Engineering a nanobody against a bacterial antitoxin domain

The target is a bacterial protein containing an antitoxin Xre/MbcA/ParS-like toxin-binding domain. Its binding site spans helices and adjoining loops.

Target sequence: MSIALKPNPLSDRSRVLSTAVVEAARRLGLGSTDLNAIIGTSQPSASRLLNGKYFIPEGSKTWELSAHFIRLYRSVSSLVGGNDELARSWLKSGNQAFDNRHPLEVVKRVDGLLHVCEYLDAHRARV

Starting nanobody: EVQLVESGGRLVRTGGSLRLSCAASGFTFPPSMMGWFRQAPGKEREVVAAILSRINLNWHADSVKGRFTISRDNAKNTVYLQMNSLKPEDTAVYYCAAGDRNNIDPEDIDYWGQGTQVTVSS

Folding the sequences together gives this model.
């Protein structure tokens, strides 16, 4: 009976992903208000996540959006040479590629998050 | 060959305004970054503002935010620094910079101009 599976917040993968989300959010200067909208959770859950009191269940919709959020952080960080100040400024500045919207506001919708990730991948430094 | 030629540096009073220009030539491909650094006597060269064109970002250091504005005229291949509300602390040699990386670390800058002196009197 109690073996009914629900996403396991304490699995190794859940802990690894949740730690990566928290680190990315901290580096990008994002609080629970912004983070909850990006990864598709409630503001109280995002607050608990940031405080280490919640782990994103493997297999959840929040898990899937969180993987894209981590991809977003890694892509922009790579493009700016690991400079968190530049990454934060980029998120909060109007961008012609997004009709002069801020990338931070664009990524609060699923289609926007994926679009921004594709944009960053296309604009990686040439090798 | 790539050349960056700055102009516009001069003596100006505290509270005054000044616009610096940097004419760029010789690039096979548009650089990913163009910007302005400055160096005061006895201090390290520091970034002032940059255009990171591959990510559509005009960036300004906190010390100049709200007072300086970087811009670009693509038709003239020229980058500008509009400097308002100038302070004595802004006195420095200002250098145009360009590079292929989307960052502002001086070690990653590929090309430097010769510099133009800006002096802000009390």
């Amino acid at each position: 009976m109690s073996i009914a599976l629900k996403p396991n917040p304490l699995s190794d993968r859940s802990r690894v992903l949740s730690t990566a989300v928290v680190e990315a959010a901290r580096r990008l200067g994002l609080g629970s208000t912004d983070l909850n909208a990006i990864i598709g959770t409630s503001q109280p859950s995002a607050s608990r996540l940031l405080n280490g009191k919640y782990f994103i269940p493997e297999g959840s919709k929040t898990w899937e959006l969180s993987a894209h959020f981590i991809r977003l952080y890694r892509s922009v960080s790579s493009l700016v040479g690991g400079n968190d100040e530049l990454a934060r400024s980029w998120l909060k500045s109007g961008n012609q590629a997004f009709d002069n919207r801020h990338p931070l506001e664009v990524v609060k919708r699923v289609d926007g998050l994926l679009h921004v990730c594709e944009y960053l991948d296309a604009h990686r430094a040439r090798v | 060959e790539v050349q960056l030629v700055e102009s516009g540096g001069r003596l100006v009073r505290t509270g005054g305004s000044l616009r610096l220009s940097c004419a760029a030539s010789g690039f096979t491909f548009p650089p990913s970054m163009m910007g302005w650094f400055r160096q005061a006597p006895g201090k390290e060269r520091e970034v002032v503002a940059a255009i990171l064109s591959r990510i559509n970002l005009n960036w300004h250091a906190d010390s100049v935010k709200g007072r300086f504005t970087i811009s670009r005229d693509n038709a003239k291949n020229t980058v500008y620094l509009q400097m308002n509300s100038l302070k004595p602390e802004d006195t420095a040699v200002y250098y145009c910079a360009a590079g292929d990386r989307n960052n502002i670390d001086p070690e990653d800058i590929d090309y430097w101009g010769q510099g133009t002196q800006v002096t802000v009197s009390s």

The site combines hydrophobic residues (Leu79, Leu86, Trp90) with polar ones (Ser89, Asn95, Tyr119), and the nanobody meets it mainly through its CDR2 loop. Numbering is sequential along each chain and follows no antibody scheme. All structures and binding outcomes are computed, with no experimental support. Each trial mutates the incumbent, the best design so far, and mutations carry forward only when they improve on it.

1. The mutation p.Gly99Ala adds a methyl group at a CDR3 position with no stable target contact. It is predicted to be tolerated, leaving the incumbent in place. Alanine also stays clear of the target, probably explaining the indifference.

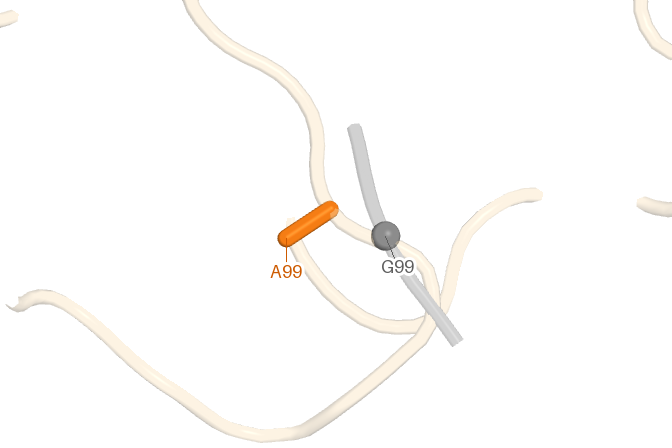
The p.Gly99Ala site, with the old residue gray and the new orange; target residues, blue in close-ups, are too distant to appear. Here and below, any dashes link polar atoms that lie close in one sampled model; the text goes by what most predictions agree on, which may be fewer bonds.

2. This trial combines p.Phe29Gly, p.Met33Leu and p.Asn103Ser. Phe29 grazes target Arg126, Met33 has no lasting contact, and Asn103 brushes target Val80, Gly81 and Leu86. Predicted affinity is essentially unchanged. Of the replacements, only Ser103 reaches the target, skimming Leu86, so the original glancing contacts seem to contribute little.

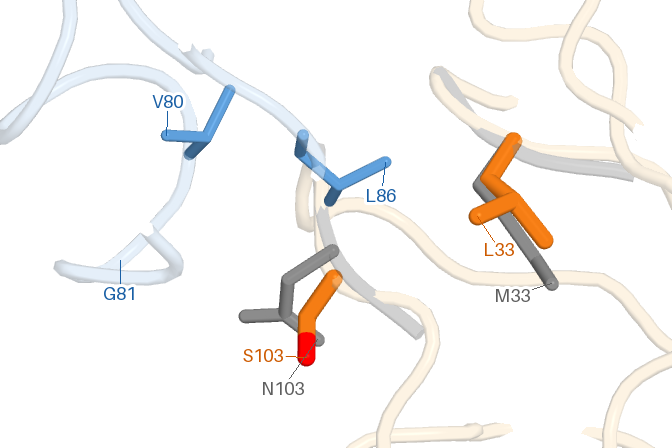
Mutations p.Asn103Ser and p.Met33Leu, with target Val80, Gly81 and Leu86.

3. Next come p.Asn56Thr, p.Leu57Phe and p.Ile104Tyr. Asn56 hydrogen-bonds to target Asn95 and Tyr119, Leu57 lies against target Ser89 and Trp90, and Ile104 meets target Leu86. The variant is a poorer predicted binder. Yet Thr56 bonds to the same partners, Phe57 extends to target Leu86 and Ser93, and Tyr104 retains Leu86. These contacts neither explain the decline nor single out a mutation.

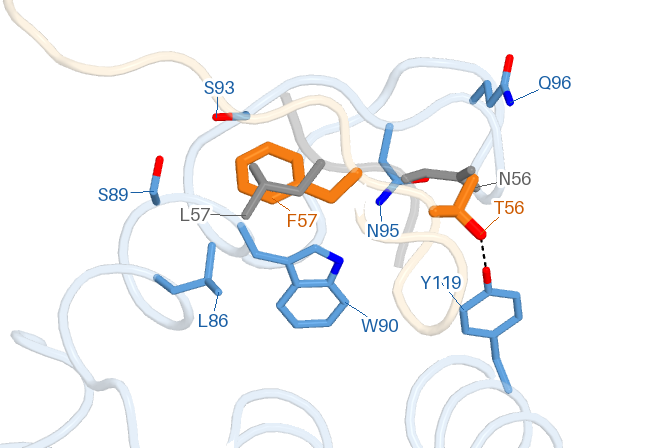
Mutations p.Asn56Thr and p.Leu57Phe, with target Ser89, Trp90, Asn95 and Tyr119.

4. The pair p.Arg54Val and p.Trp59Val shortens two CDR2 side chains. Arg54 rests against target Arg126 despite their like charges, and Trp59 covers target Glu85 and Leu86. Predicted affinity falls sharply, and the nanobody can no longer be placed reliably. Valine may lack the necessary reach at either position or both.

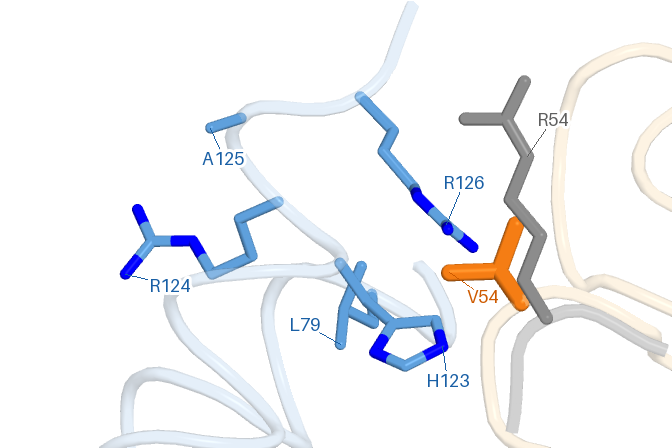
Mutation p.Arg54Val, with target Leu79 and His123 through Arg126.

5. Here p.Leu57Asn, p.Asn103His and p.Ile104Val alter, respectively, the packing against target Ser89 and Trp90, a light touch around target Gly81, and a contact with target Leu86. The variant is predicted to bind far more weakly. With no dependable model of the complex, loss of hydrophobic surface at positions 57 and 104 is only a possible cause.

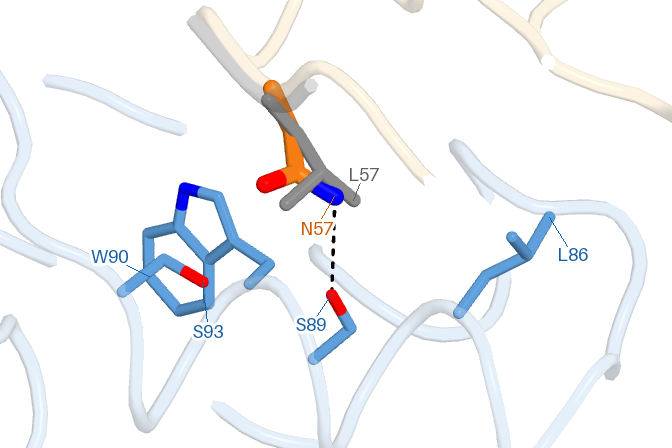
Mutation p.Leu57Asn, with target Leu86, Ser89, Trp90 and Ser93.

6. The mutation p.Asn102Tyr enlarges a CDR3 residue that skims target Leu79, Val80, Gly81 and Leu86. Predicted affinity falls. Tyr102 settles against Leu79, but binder Ile55 loses that same partner and binder Leu52 loses Leu86. The ring appears to gain its contact at the expense of CDR2.

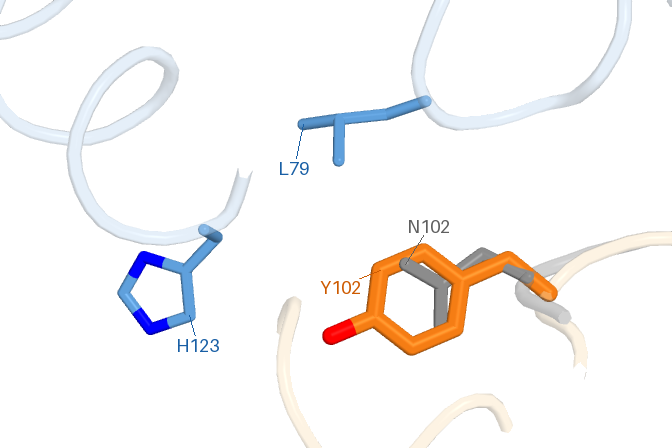
Mutation p.Asn102Tyr, with target Leu79 and His123.

7. With p.Asn56Ile, a hydrocarbon replaces the amide that bonds to target Asn95 and Tyr119. This is predicted to be severely damaging, and no trustworthy binding arrangement emerges. Isoleucine's side chain cannot form hydrogen bonds, suggesting that this position needs polarity.

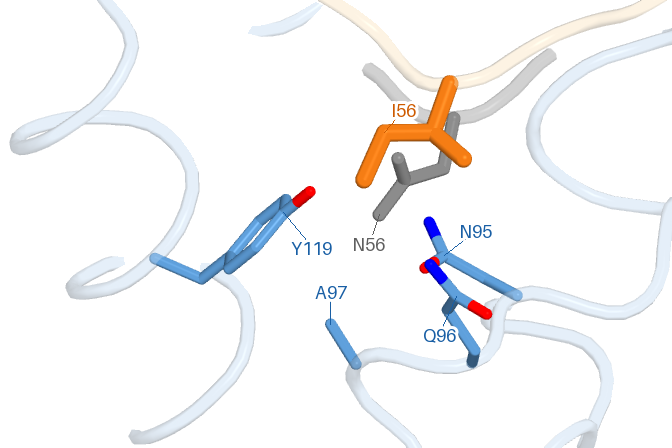
Mutation p.Asn56Ile, with target Asn95, Gln96, Ala97 and Tyr119.

8. This trial pairs p.Ile55Trp with p.Ile104Met. Ile55 nestles against target Leu79 and Trp90 while its backbone bonds to Trp90 and Asn95; Ile104 touches target Leu86. The result is a much poorer predicted binder whose position on the target is uncertain. Tryptophan may be too bulky to preserve those backbone bonds, although methionine could share the blame.

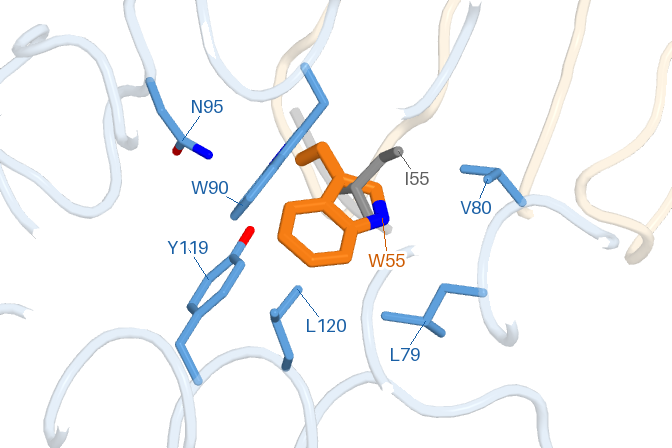
Mutation p.Ile55Trp, overlaid on the incumbent's pose, with target Leu79, Trp90, Asn95 and Tyr119.

9. Now p.Phe29Ser and p.Met34Glu accompany p.Asn56Asp. Phe29 only brushes target Arg126, Met34 has no persistent contact, and Asn56 bonds to target Asn95 and Tyr119. Predicted affinity rises, and all three mutations enter the incumbent. Ser29 and Glu34 make no stable target contact, whereas Asp56 lies against target Asn95 and Gln96 and bonds to the Gln96 backbone. Carboxylates accept backbone hydrogen bonds well, making aspartate a plausible contributor, but its effect is not isolated.

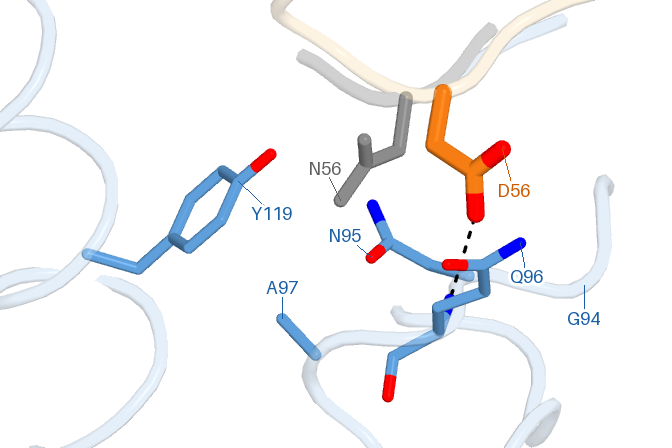
Mutation p.Asn56Asp, with target Gly94 through Ala97 and Tyr119.

10. The mutation p.Asn102Asp puts a charge on the residue bordering target Leu79, Val80, Gly81 and Leu86. The variant is predicted to bind more weakly. The same faint contacts remain, so the cost may come from partly shielding a carboxylate from water beside a nonpolar surface.

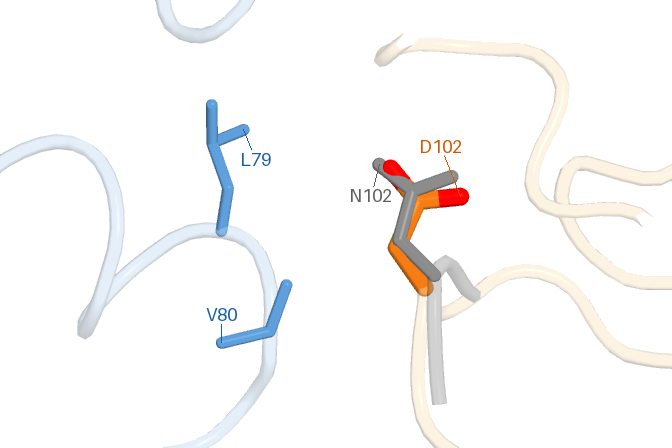
Mutation p.Asn102Asp, with target Leu79 and Val80.

11. In p.Trp59Glu, an acid replaces the ring covering target Leu86. The change is predicted to be damaging. Glu59 still touches Leu86 and adds a hydrogen bond to target Ser89, while binder Asp62 no longer sits near the like-charged target Glu85. These apparent gains presumably cannot replace a broad aromatic face.

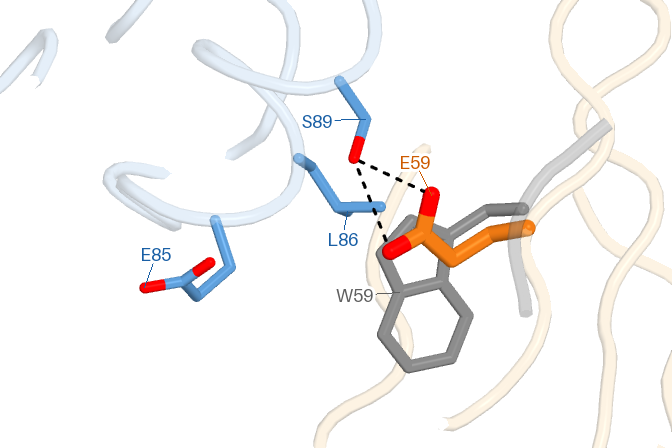
Mutation p.Trp59Glu, with target Glu85, Leu86 and Ser89.

12. Mutations p.Ile55Leu and p.Asn102Met change two neighbours of target Leu79: Ile55 presses against it and Trp90, while Asn102 merely grazes it. The variant is predicted to bind more tightly and becomes the incumbent. Met102 now covers Leu79, Leu55 keeps the Trp90 packing and backbone bonds, and the backbone of binder Arg54 bonds to target Tyr119. Flexible, nonpolar methionine may suit this patch better than tyrosine or aspartate, though the trial cannot divide the credit.

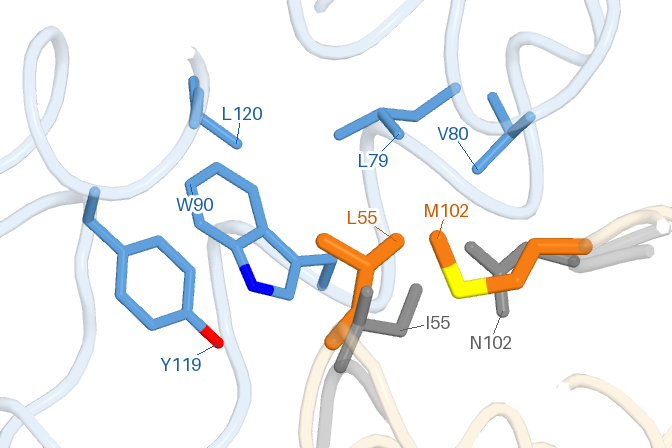
Mutations p.Ile55Leu and p.Asn102Met, with target Leu79, Val80, Trp90 and Tyr119.

13. Next, p.Leu57Gln and p.Asn103Tyr replace the leucine against target Ser89 and Trp90 and the asparagine lightly touching target Val80, Gly81 and Leu86. Predicted affinity falls. Gln57 bonds to Ser89 and retains Trp90, and Tyr103 rests on Val80 and Gly81. Among other shifts, however, binder Arg54 loses backbone bonds to target Tyr119 and His123. With gains and losses mixed, the cause is unclear.

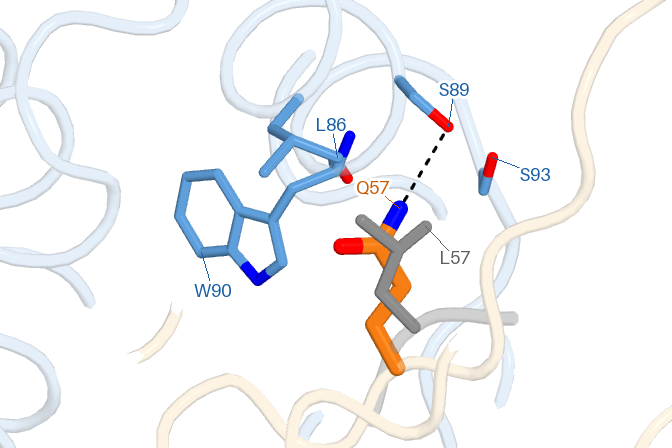
Mutation p.Leu57Gln, with target Leu86, Ser89, Trp90 and Ser93.

14. The mutation p.Leu57His places an imidazole where leucine meets target Ser89 and Trp90. It is predicted to be advantageous and joins the incumbent. His57 preserves both packing contacts while hydrogen-bonding to Ser89 and the Trp90 backbone. Binder Leu55 gains target Val76, and both its backbone and binder Asp56 bond to target Tyr119. Arg54 loses the same bonds as in trial 13, so that loss alone need not be harmful. Histidine probably succeeds by combining ring packing with well-placed polar atoms.

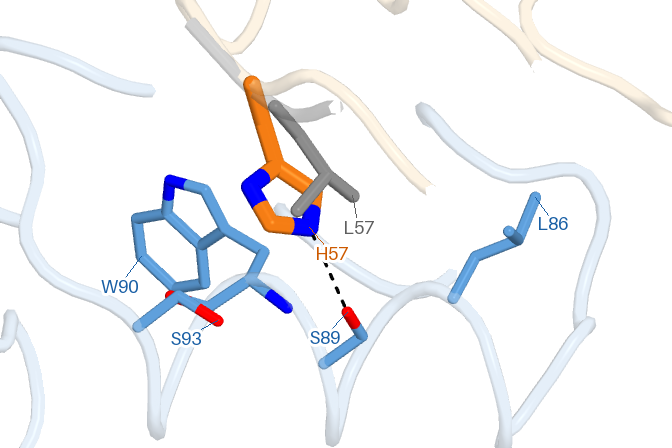
Mutation p.Leu57His, with target Leu86, Ser89, Trp90 and Ser93.

15. The reversion p.Leu55Ile moves the branch point of a side chain touching target Val76 and Trp90. The variant is a poorer predicted binder. Ile55 keeps the backbone bonds but trades Val76 for target Leu79, and binder Arg54 loses its packing against target His123. Leucine's shape seems to fit better here, perhaps because binder Met102 already covers Leu79.

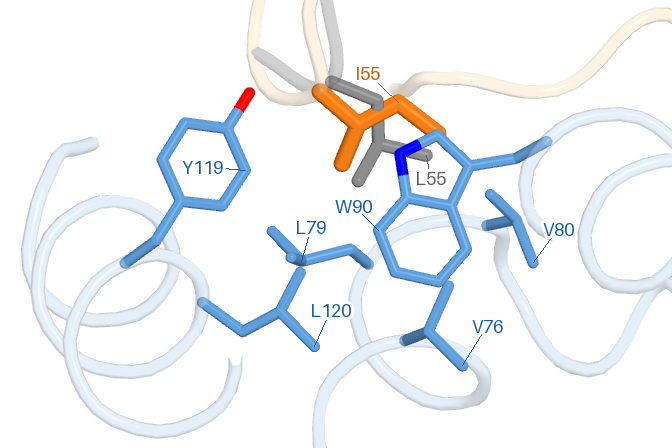
Mutation p.Leu55Ile, with target Val76, Leu79, Trp90 and Tyr119.

16. This trial combines p.Leu55Ile, p.His57Leu and p.Asn103Gly. Leu55 contacts target Val76 and Trp90, His57 bonds to target Ser89 and Trp90, and Asn103 brushes target Gly81. Predicted affinity falls steeply. Ile55 again exchanges Val76 for Leu79, Leu57 packs without hydrogen bonds, and Gly103 scarcely reaches target Leu86. Trials 14 and 15 suggest that both reversions contribute; glycine's share is unknown.

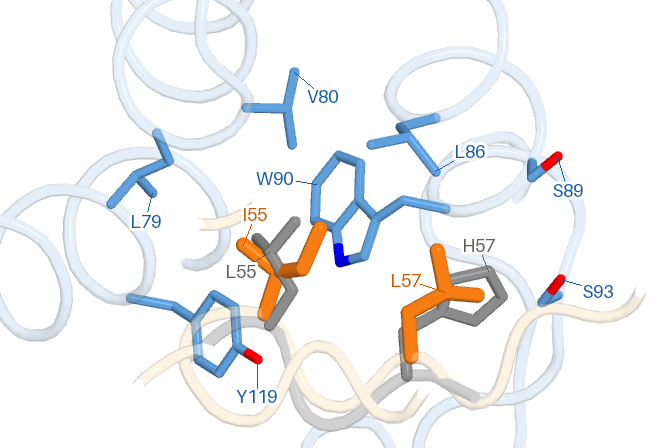
Mutations p.Leu55Ile and p.His57Leu, with target Leu79, Ser89, Trp90 and Tyr119.

The best design is the incumbent from trial 14, a far better predicted binder than the starting nanobody, with a confidently modelled interface. It carries p.Phe29Ser, p.Met34Glu, p.Ile55Leu, p.Asn56Asp, p.Leu57His and p.Asn102Met.

Final nanobody: EVQLVESGGRLVRTGGSLRLSCAASGFTSPPSMEGWFRQAPGKEREVVAAILSRLDHNWHADSVKGRFTISRDNAKNTVYLQMNSLKPEDTAVYYCAAGDRMNIDPEDIDYWGQGTQVTVSS

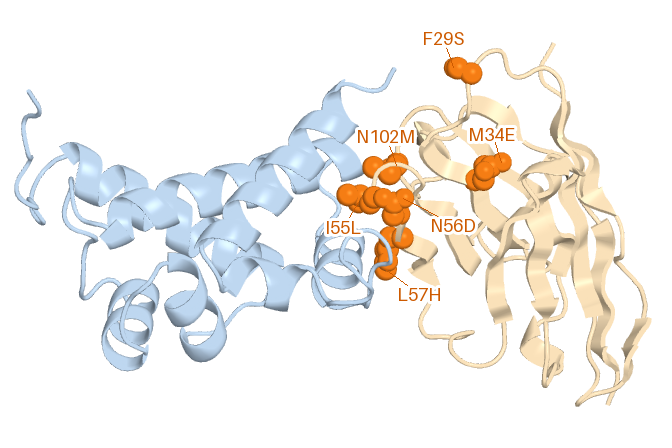
The final complex, with the target pale blue, the nanobody pale orange and side chains that differ from the start as orange spheres.

Against this target, the predictions favor an interface carried by CDR2. Binder position 55 prefers leucine, reaching target Val76 and Trp90 while its backbone forms hydrogen bonds. Position 56 appears to need a small polar side chain, such as aspartate, near target Ala97 and Tyr119. Position 57 does best with histidine, which both packs against and bonds to target Ser89 and Trp90. The preferences at 55 and 57 each rest on a single-mutation comparison.

Around this core, the predictions favor keeping binder Arg54 against the target's C-terminal residues, binder Leu52, Trp59 and Ile104 around target Leu86, and a flexible hydrophobic residue at 102 beside target Leu79. They disfavor isoleucine at 56, glutamate at 59, aspartate or tyrosine at 102, shortening 54 and 59 together and, less certainly, tryptophan at 55. Added contacts alone do not ensure higher predicted affinity: each side chain must also suit the local chemistry and leave room for its neighbours.